# Designing a minibinder for carboxymethylenebutenolidase

Target, carboxymethylenebutenolidase: MSTQEQSSLTPAQQAMVDTWEEHTASEFETKSIEATMKTMTENPYVNHVPVMTGGVGKEGVKNFYSTYFIPAQPKNTEVTLVSRTVGQHQIVDELIHKFTHTIEMPWILPGVPPTGKQVEIPIVVVVQFEAGKIAHEHIYWDQASVLAQVGLIDPSKLPVVGARSAEKVQNPTLPPNELIKRVKGQK

Starting minibinder: MRRRFRFNEASLEYLYRRLRRLLRAYRELNDSGDDSPEARKKRQNLLQAAMRVLQRIRRYMQQMRQQ

Predicted complex (target, then binder):
Amino acid sequence: MSTQEQSSLTPAQQAMVDTWEEHTASEFETKSIEATMKTMTENPYVNHVPVMTGGVGKEGVKNFYSTYFIPAQPKNTEVTLVSRTVGQHQIVDELIHKFTHTIEMPWILPGVPPTGKQVEIPIVVVVQFEAGKIAHEHIYWDQASVLAQVGLIDPSKLPVVGARSAEKVQNPTLPPNELIKRVKGQK
Amino acid sequence: MRRRFRFNEASLEYLYRRLRRLLRAYRELNDSGDDSPEARKKRQNLLQAAMRVLQRIRRYMQQMRQQ
């Protein structure tokens, strides 16, 4: 994907992109709850789908961000944009999210004490807009991969991939089907 | 068509937009004349974030050169 595709957006689409990038910058960079909420509608909704964390309504979403999300970003958190699709009322971001689990992170690992382990996962975010503001977000990832990377499940005994799933998204030439081949070679 | 290399290019353009946004926020805060403890902390946080993004840009430029 290139800058040319980005620059061909309608003014309304560009405004959506600008609002979404202000929203994420306020969450991860400036860590401002006020700036984050200004980008959202009066009745927003956020759901981290694999663990059902988030908020409903302006106060529920504000409480979620201020208590469980913004302060729960490890210092070495890196978010990489892999691809972006911009529709009339929706943005879909394909991201790589990388961090070391050094603090409690209730939005992704609720109830799990810090493990010190590194996590790298693909994330897809579907962002819906109403009247130029963020109305709702659905955030998707593979929770089994997270659990394997932090050592809570054993990937040698389950059809689960760790950080190589994020590596494969970034390098499509990596060999596919290693879990399928493992069954043949191990048994 | 070299689509795999386009992924790195999109990531680099995204990082440049992040950097520009951070630097603009820094300049606006400086221009405001606000020297409160909160403003000083915000300026420091913005500079640290900008430095992290710049280091990410350098890493991606290294990767693209290897391609």

Every structure and binding effect described here is a computed prediction, not a measurement.

## The binder's helices and N-terminal loop

Q: E13Q removes a negative charge from helix 1 of the starting binder, whose placement is too uncertain to say what Glu13 touches. True or false: the variant and the start are predicted to bind about equally?

A: True, so the start remains the current lead. Gln13 finds no consistent partner on the target.

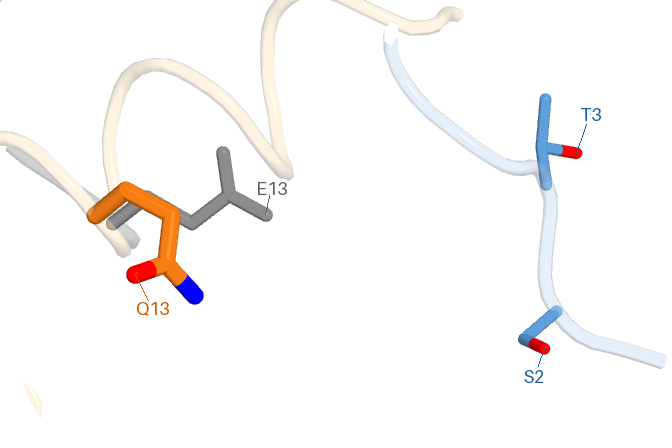
E13Q with target Ser2 and Thr3, showing the old side chain in gray, the new one in orange and target residues in blue. Here and below, any dashes link polar atoms that lie close in one sampled model; a bond that most other predictions lack is treated as absent in the text.

Q: L46I swaps Leu46 in binder helix 2, whose contacts are also unknown, for its isomer isoleucine. Does predicted affinity improve?

A: No, it holds steady, and the edit is left behind. The binder still has no reliable position on the target.

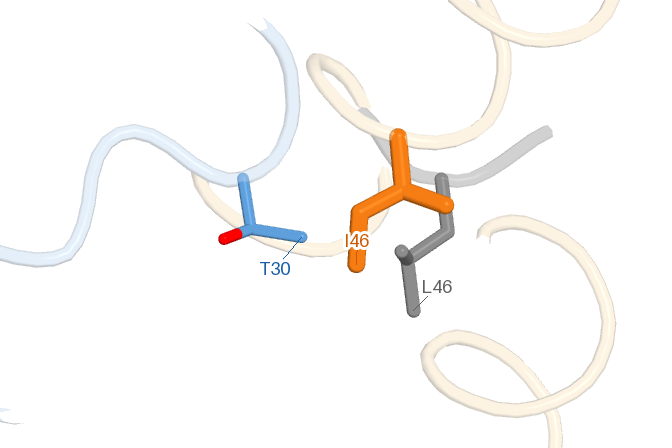
The binder edit L46I with target Thr30.

Q: The next design combines F7I in the binder's N-terminal loop, R18A in helix 1, and R52H and R59H in helix 2. None of the old residues has contacts we can assign. Is it predicted to bind less or more avidly than the current lead?

A: Less avidly, so the start stays. Losing three arginines may reduce attraction to acidic parts of the target, but with no dependable pose and four simultaneous edits, the cause is open.

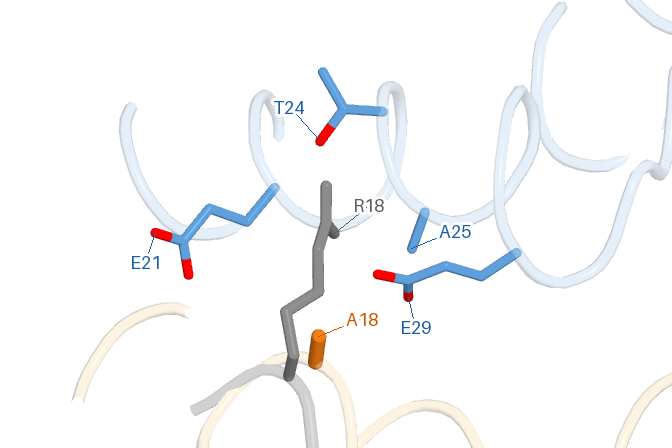
R18A, one of this design's edits, with target Glu21, Thr24, Ala25 and Glu29.

## Along helix 1

Q: A25K replaces the binder's small Ala25, which has no assignable contacts, with a long, positive lysine in helix 1. True or false: predicted binding stays about the same?

A: False. The variant is predicted to bind far better and becomes the current lead. The binder now has a defined pose, in which Lys25 forms a salt bridge with Glu22 on a target helix. Lysine supplies both reach and a complementary charge, which probably helps fix the binder against this acidic surface.

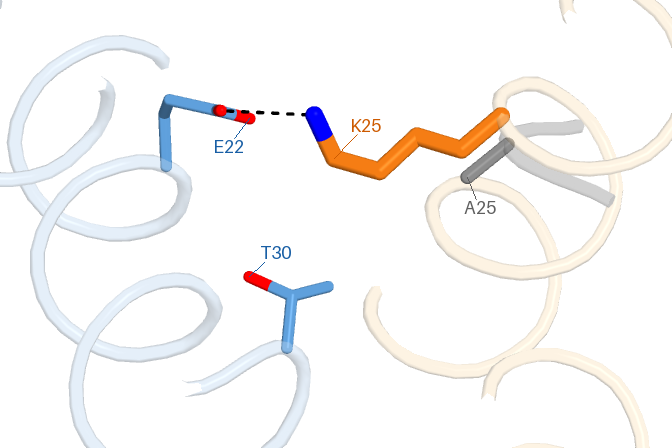
The binder edit A25K with target Glu22 and Thr30.

Q: Binder Arg17, in the middle of helix 1, rests against target Glu21 and forms a salt bridge with it, while also lying near the like-charged target Arg84. Does R17P improve predicted affinity?

A: No, it drops sharply, and Arg17 stays. With Pro17, the binder can no longer be placed reliably. Proline cannot make the salt bridge, and it lacks the backbone NH needed for hydrogen bonding within a helix. Either loss could outweigh any relief from charge repulsion.

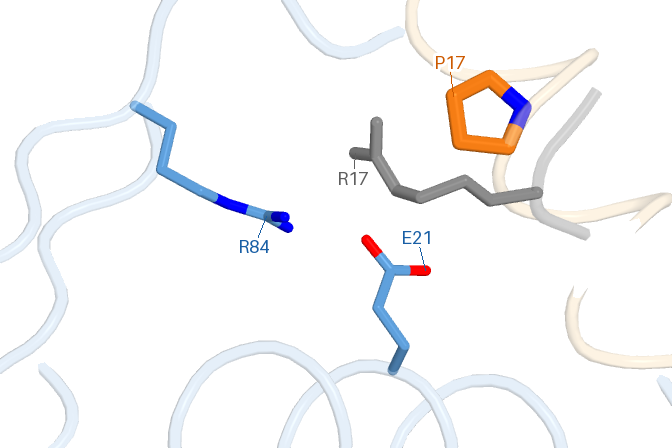
The binder edit R17P with target Glu21 and Arg84.

Q: E9P puts proline at the start of helix 1, where binder Glu9 has no lasting contact with the target. Is the variant expected to bind less or more avidly?

A: More avidly, and E9P joins A25K in the current lead. Pro9 has no lasting contact either, but the interface shifts elsewhere. Binder Arg4 gains a backbone hydrogen bond to target Asn171, and binder Arg18 bonds to the backbone of target Thr24. Binder Glu13 no longer sits near the like-charged target Glu5, while binder Arg52 loses a salt bridge with target Glu29.

The benefit is probably indirect. A helix's first turn does not need the NH that proline lacks, and the rigid ring may steady the backbone there.

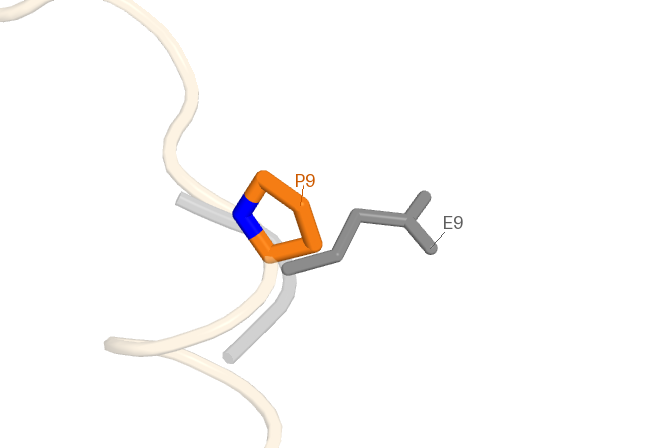
The binder edit E9P, with no target residue near enough to draw.

Q: Binder Ser11, early in helix 1, hydrogen-bonds to the backbone of Leu81 in a target strand. True or false: S11D leaves predicted binding about level with the current lead?

A: False. Predicted binding is worse, and Ser11 stays. Asp11 retains a bond to that backbone and presses against target Thr80 and Leu81. Binder Asn8 also bonds to the Leu81 backbone, and binder Tyr14 meets target Glu21. However, binder Arg18 loses its hydrogen bonds to target Thr24 and its packing against target Ala25. Those losses, or the cost of stripping water from a carboxylate, may outweigh the gains.

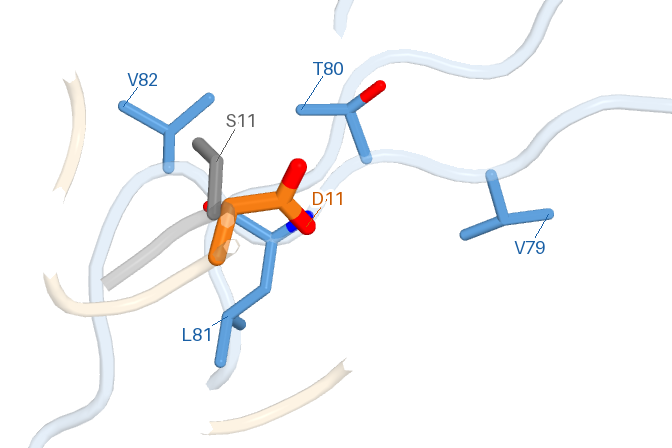
The binder edit S11D with target Val79, Thr80, Leu81 and Val82.

## Facing the target's helix and strand

Q: This design combines R4H, A10Y, V53Y and R59K. In the binder's loop, Arg4 makes a backbone hydrogen bond to target Asn171, and in helix 1, Ala10 grazes target Leu81 and Val82. In helix 2, Val53 brushes target Glu29 and Arg59 forms a salt bridge with target Glu78. Does predicted affinity improve?

A: No, it falls steeply, and none of the edits is kept. His4 preserves the backbone bond, Tyr10 lies against target Ser83, and Tyr53 packs against and hydrogen-bonds to target Glu29. Lys59 has no steady partner, despite keeping the positive charge. Elsewhere, binder Arg18 gains a bond to the backbone of target Glu21, and binder Ala49 parts from target Glu29.

The missing salt bridge and the bulk of two tyrosines are plausible causes, but this design cannot separate them.

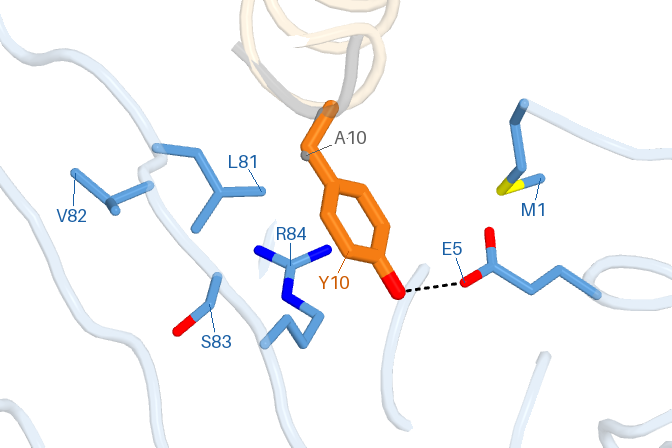
A10Y, one of this design's edits, with target Met1, Glu5 and Leu81 through Arg84.

Q: E13Q returns, now in a binder where Glu13 of helix 1 makes no persistent target contact. Is the variant predicted to bind less or more avidly than the current lead?

A: About equally avidly, so the lead is unchanged. Gln13 does not engage the target either, which suggests that the charge here matters little.

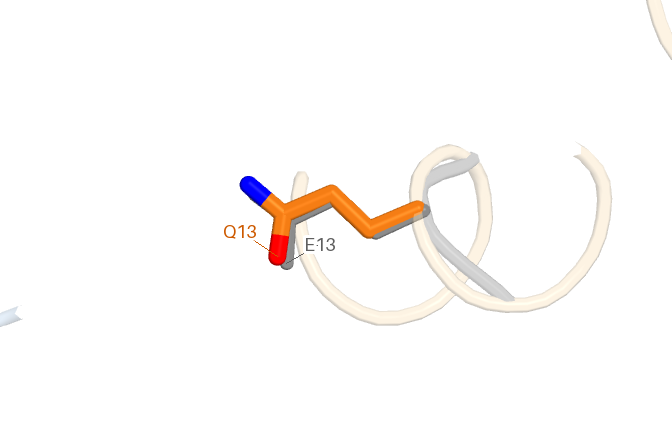
The binder edit E13Q, with no target residue within drawing range.

Q: K25L puts leucine in place of binder Lys25, the helix 1 residue that forms a salt bridge with target Glu22. True or false: the two versions are predicted to bind about equally?

A: False. The leucine version is predicted to bind worse, so Lys25 stays. Leu25 only skims target Thr30, and the salt bridge is gone. Packing is also lost between binder Arg18 and target Ala25, and between binder Ala49 and target Glu29. Lysine has now outperformed both alanine and leucine, suggesting that this position needs charge more than hydrophobic bulk.

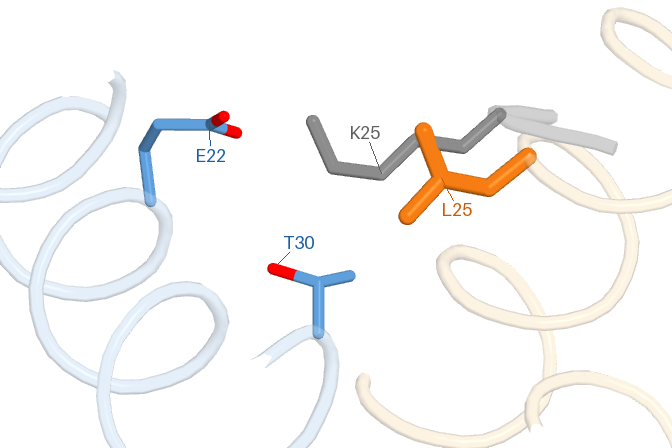
The binder edit K25L with target Glu22 and Thr30.

Q: Next come A10L, E13Q, V53L and R56Q together. Binder Ala10 lightly touches target Leu81 and Val82, binder Glu13 has no regular partner, and binder Val53 grazes target Glu29. Arg56, in binder helix 2, lies against target Glu78 and hydrogen-bonds to target Thr80 and the backbone of target Val79. Does predicted affinity improve?

A: Yes, and all four edits enter the current lead. Leu10 brushes target Leu81, Val82 and Ser83, Gln13 remains unengaged, and Leu53 still only grazes Glu29. Gln56 reproduces the arginine's contacts, so these apparently need no positive charge. Binder Arg18 trades its bonds to target Thr24 for one to the Val79 backbone, and binder Arg17 stops packing against target Glu21 but keeps the salt bridge.

Leucine favors helices more than valine does, and glutamine's amide suits the polar groups of a strand, so several effects could contribute. No single edit can take the credit, though E13Q alone makes little difference.

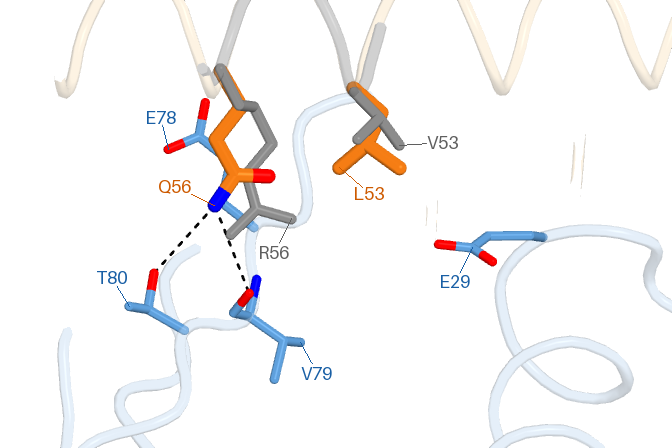
The binder edits R56Q and V53L with target Glu29, Glu78, Val79 and Thr80.

Q: S11D is now tried on this lead, where binder Ser11 still hydrogen-bonds to the backbone of target Leu81. Is the variant expected to bind less or more avidly?

A: Less avidly, and serine stays again. Asp11 keeps the bond and sits against target Thr80, while binder Asn8 and Tyr14 gain the same contacts as in the earlier attempt. But Tyr14 comes off target Thr80, binder Gln56 loses its bond to target Val79, and binder Arg6 loses its backbone pairing with target Gln170. Two setbacks in different backgrounds suggest that a small, neutral hydroxyl fits this strand better than a carboxylate.

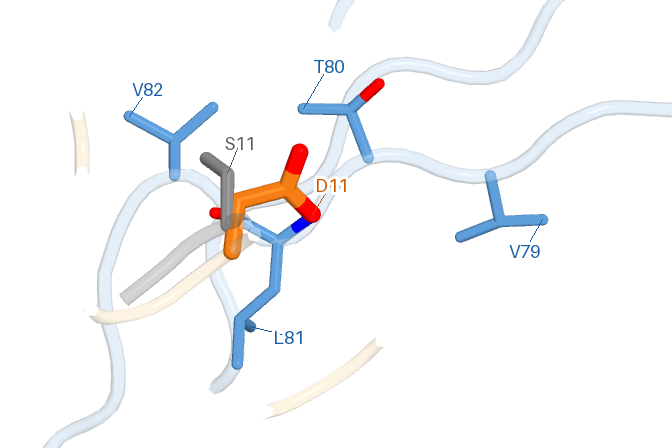
S11D in the updated binder, with target Val79, Thr80, Leu81 and Val82.

Q: Binder Leu22, in helix 1, nestles against target Glu29. True or false: L22Q, which substitutes a polar side chain of similar size, leaves predicted binding about the same?

A: False. Predicted binding is far worse, and Leu22 stays. The variant has no trustworthy pose, so there are no new contacts to read. Leucine may cover the nonpolar stem of the glutamate, help hold the binder's helices together, or both. Glutamine would do either job poorly.

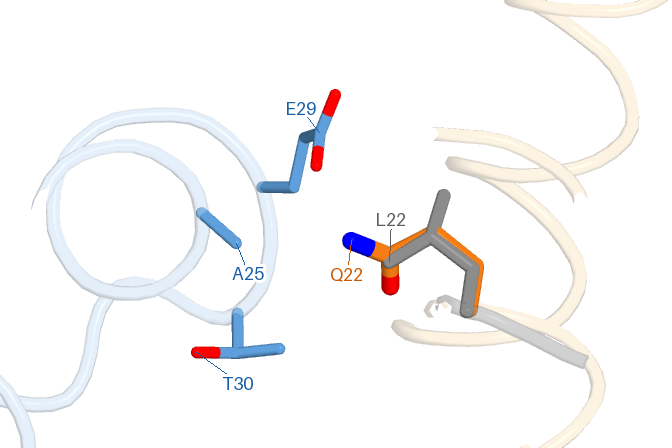
L22Q, with the variant laid onto the current lead's pose beside target Ala25, Glu29 and Thr30.

## Helix 2 and the N-terminal loop

Q: Binder Asn45, in helix 2, has no stable contact with the target. Does N45I improve predicted affinity?

A: No, it is about the same, and the edit is not kept. Ile45 does settle against target Thr30, but this added packing seems to bring little net benefit.

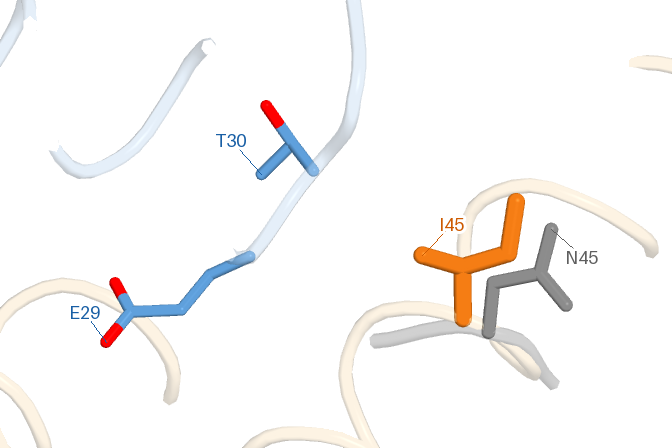
The binder edit N45I with target Glu29 and Thr30.

Q: Q48E adds a negative charge to helix 2 at binder Gln48, which has no regular target partner. Is the variant predicted to bind less or more avidly?

A: About equally avidly, and the current lead stands. Glu48 also makes no steady contact, so its charge is probably too far from the target's glutamates to matter.

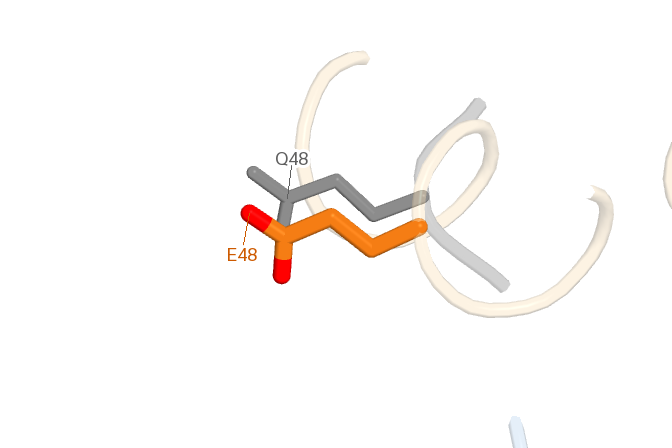
The binder edit Q48E, with no target residue close enough to show.

Q: Arg6, in the binder's loop, makes a backbone-to-backbone hydrogen bond with target Gln170 and leans on target Pro172. True or false: the R6I variant is predicted to bind about as well as the current lead?

A: True, and Arg6 is retained. Ile6 keeps the hydrogen bond and rests on target Asn171 instead. A bond between backbones can survive a change of side chain, which likely explains the tolerance.

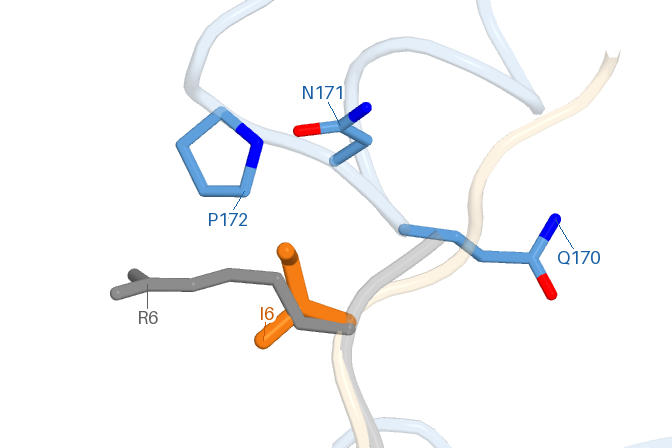
The binder edit R6I with target Gln170, Asn171 and Pro172.

## The whole interface

The best design carries E9P, A10L, E13Q, A25K, V53L and R56Q. It is predicted to bind far better than the start, with a confidently modelled interface.

Its sequence: MRRRFRFNPLSLQYLYRRLRRLLRKYRELNDSGDDSPEARKKRQNLLQAAMRLLQQIRRYMQQMRQQ

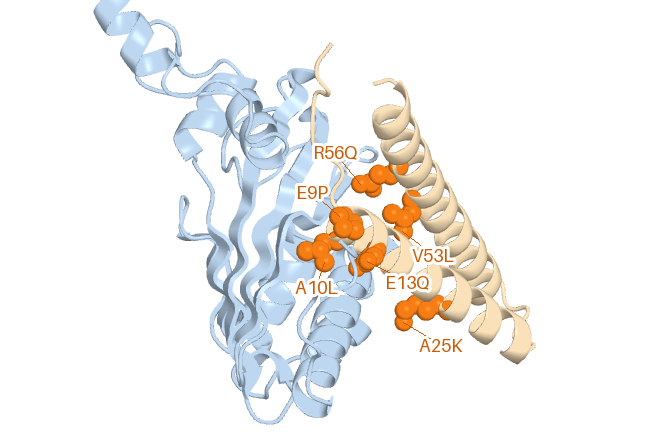
The final complex, with the target in pale blue, the binder in pale orange and side chains that differ from the start as orange spheres.

The predictions favor long, positive side chains facing the target's acidic helix. Binder Lys25, paired with target Glu22, has the clearest support. Binder Arg17, Arg18 and Arg21 form salt bridges with target Glu21, Glu29 and Glu22, respectively, although no design isolates their charges. Nonpolar packing accompanies them, with binder Leu22 and Ala49 against target Glu29.

Along the target strand from Glu78 to Val82, the predictions favor neutral hydrogen-bonding serine at binder position 11 and accommodate glutamine at 56. Binder Asn8 and Arg18 add bonds to the target backbone, Tyr14 adds aromatic packing, and Arg59 adds a salt bridge, though none is tested alone. The binder's loop holds target Gln170 and Asn171 largely through backbone bonds, and proline is favored at the start of helix 1.

The changes to avoid in the binder, according to these predictions, are proline in mid-helix at 17, aspartate at 11, glutamine at 22 and a nonpolar residue at 25, along with the combination of R4H, A10Y, V53Y and R59K. The single edits tried at 6, 13, 45 and 48 make little predicted difference.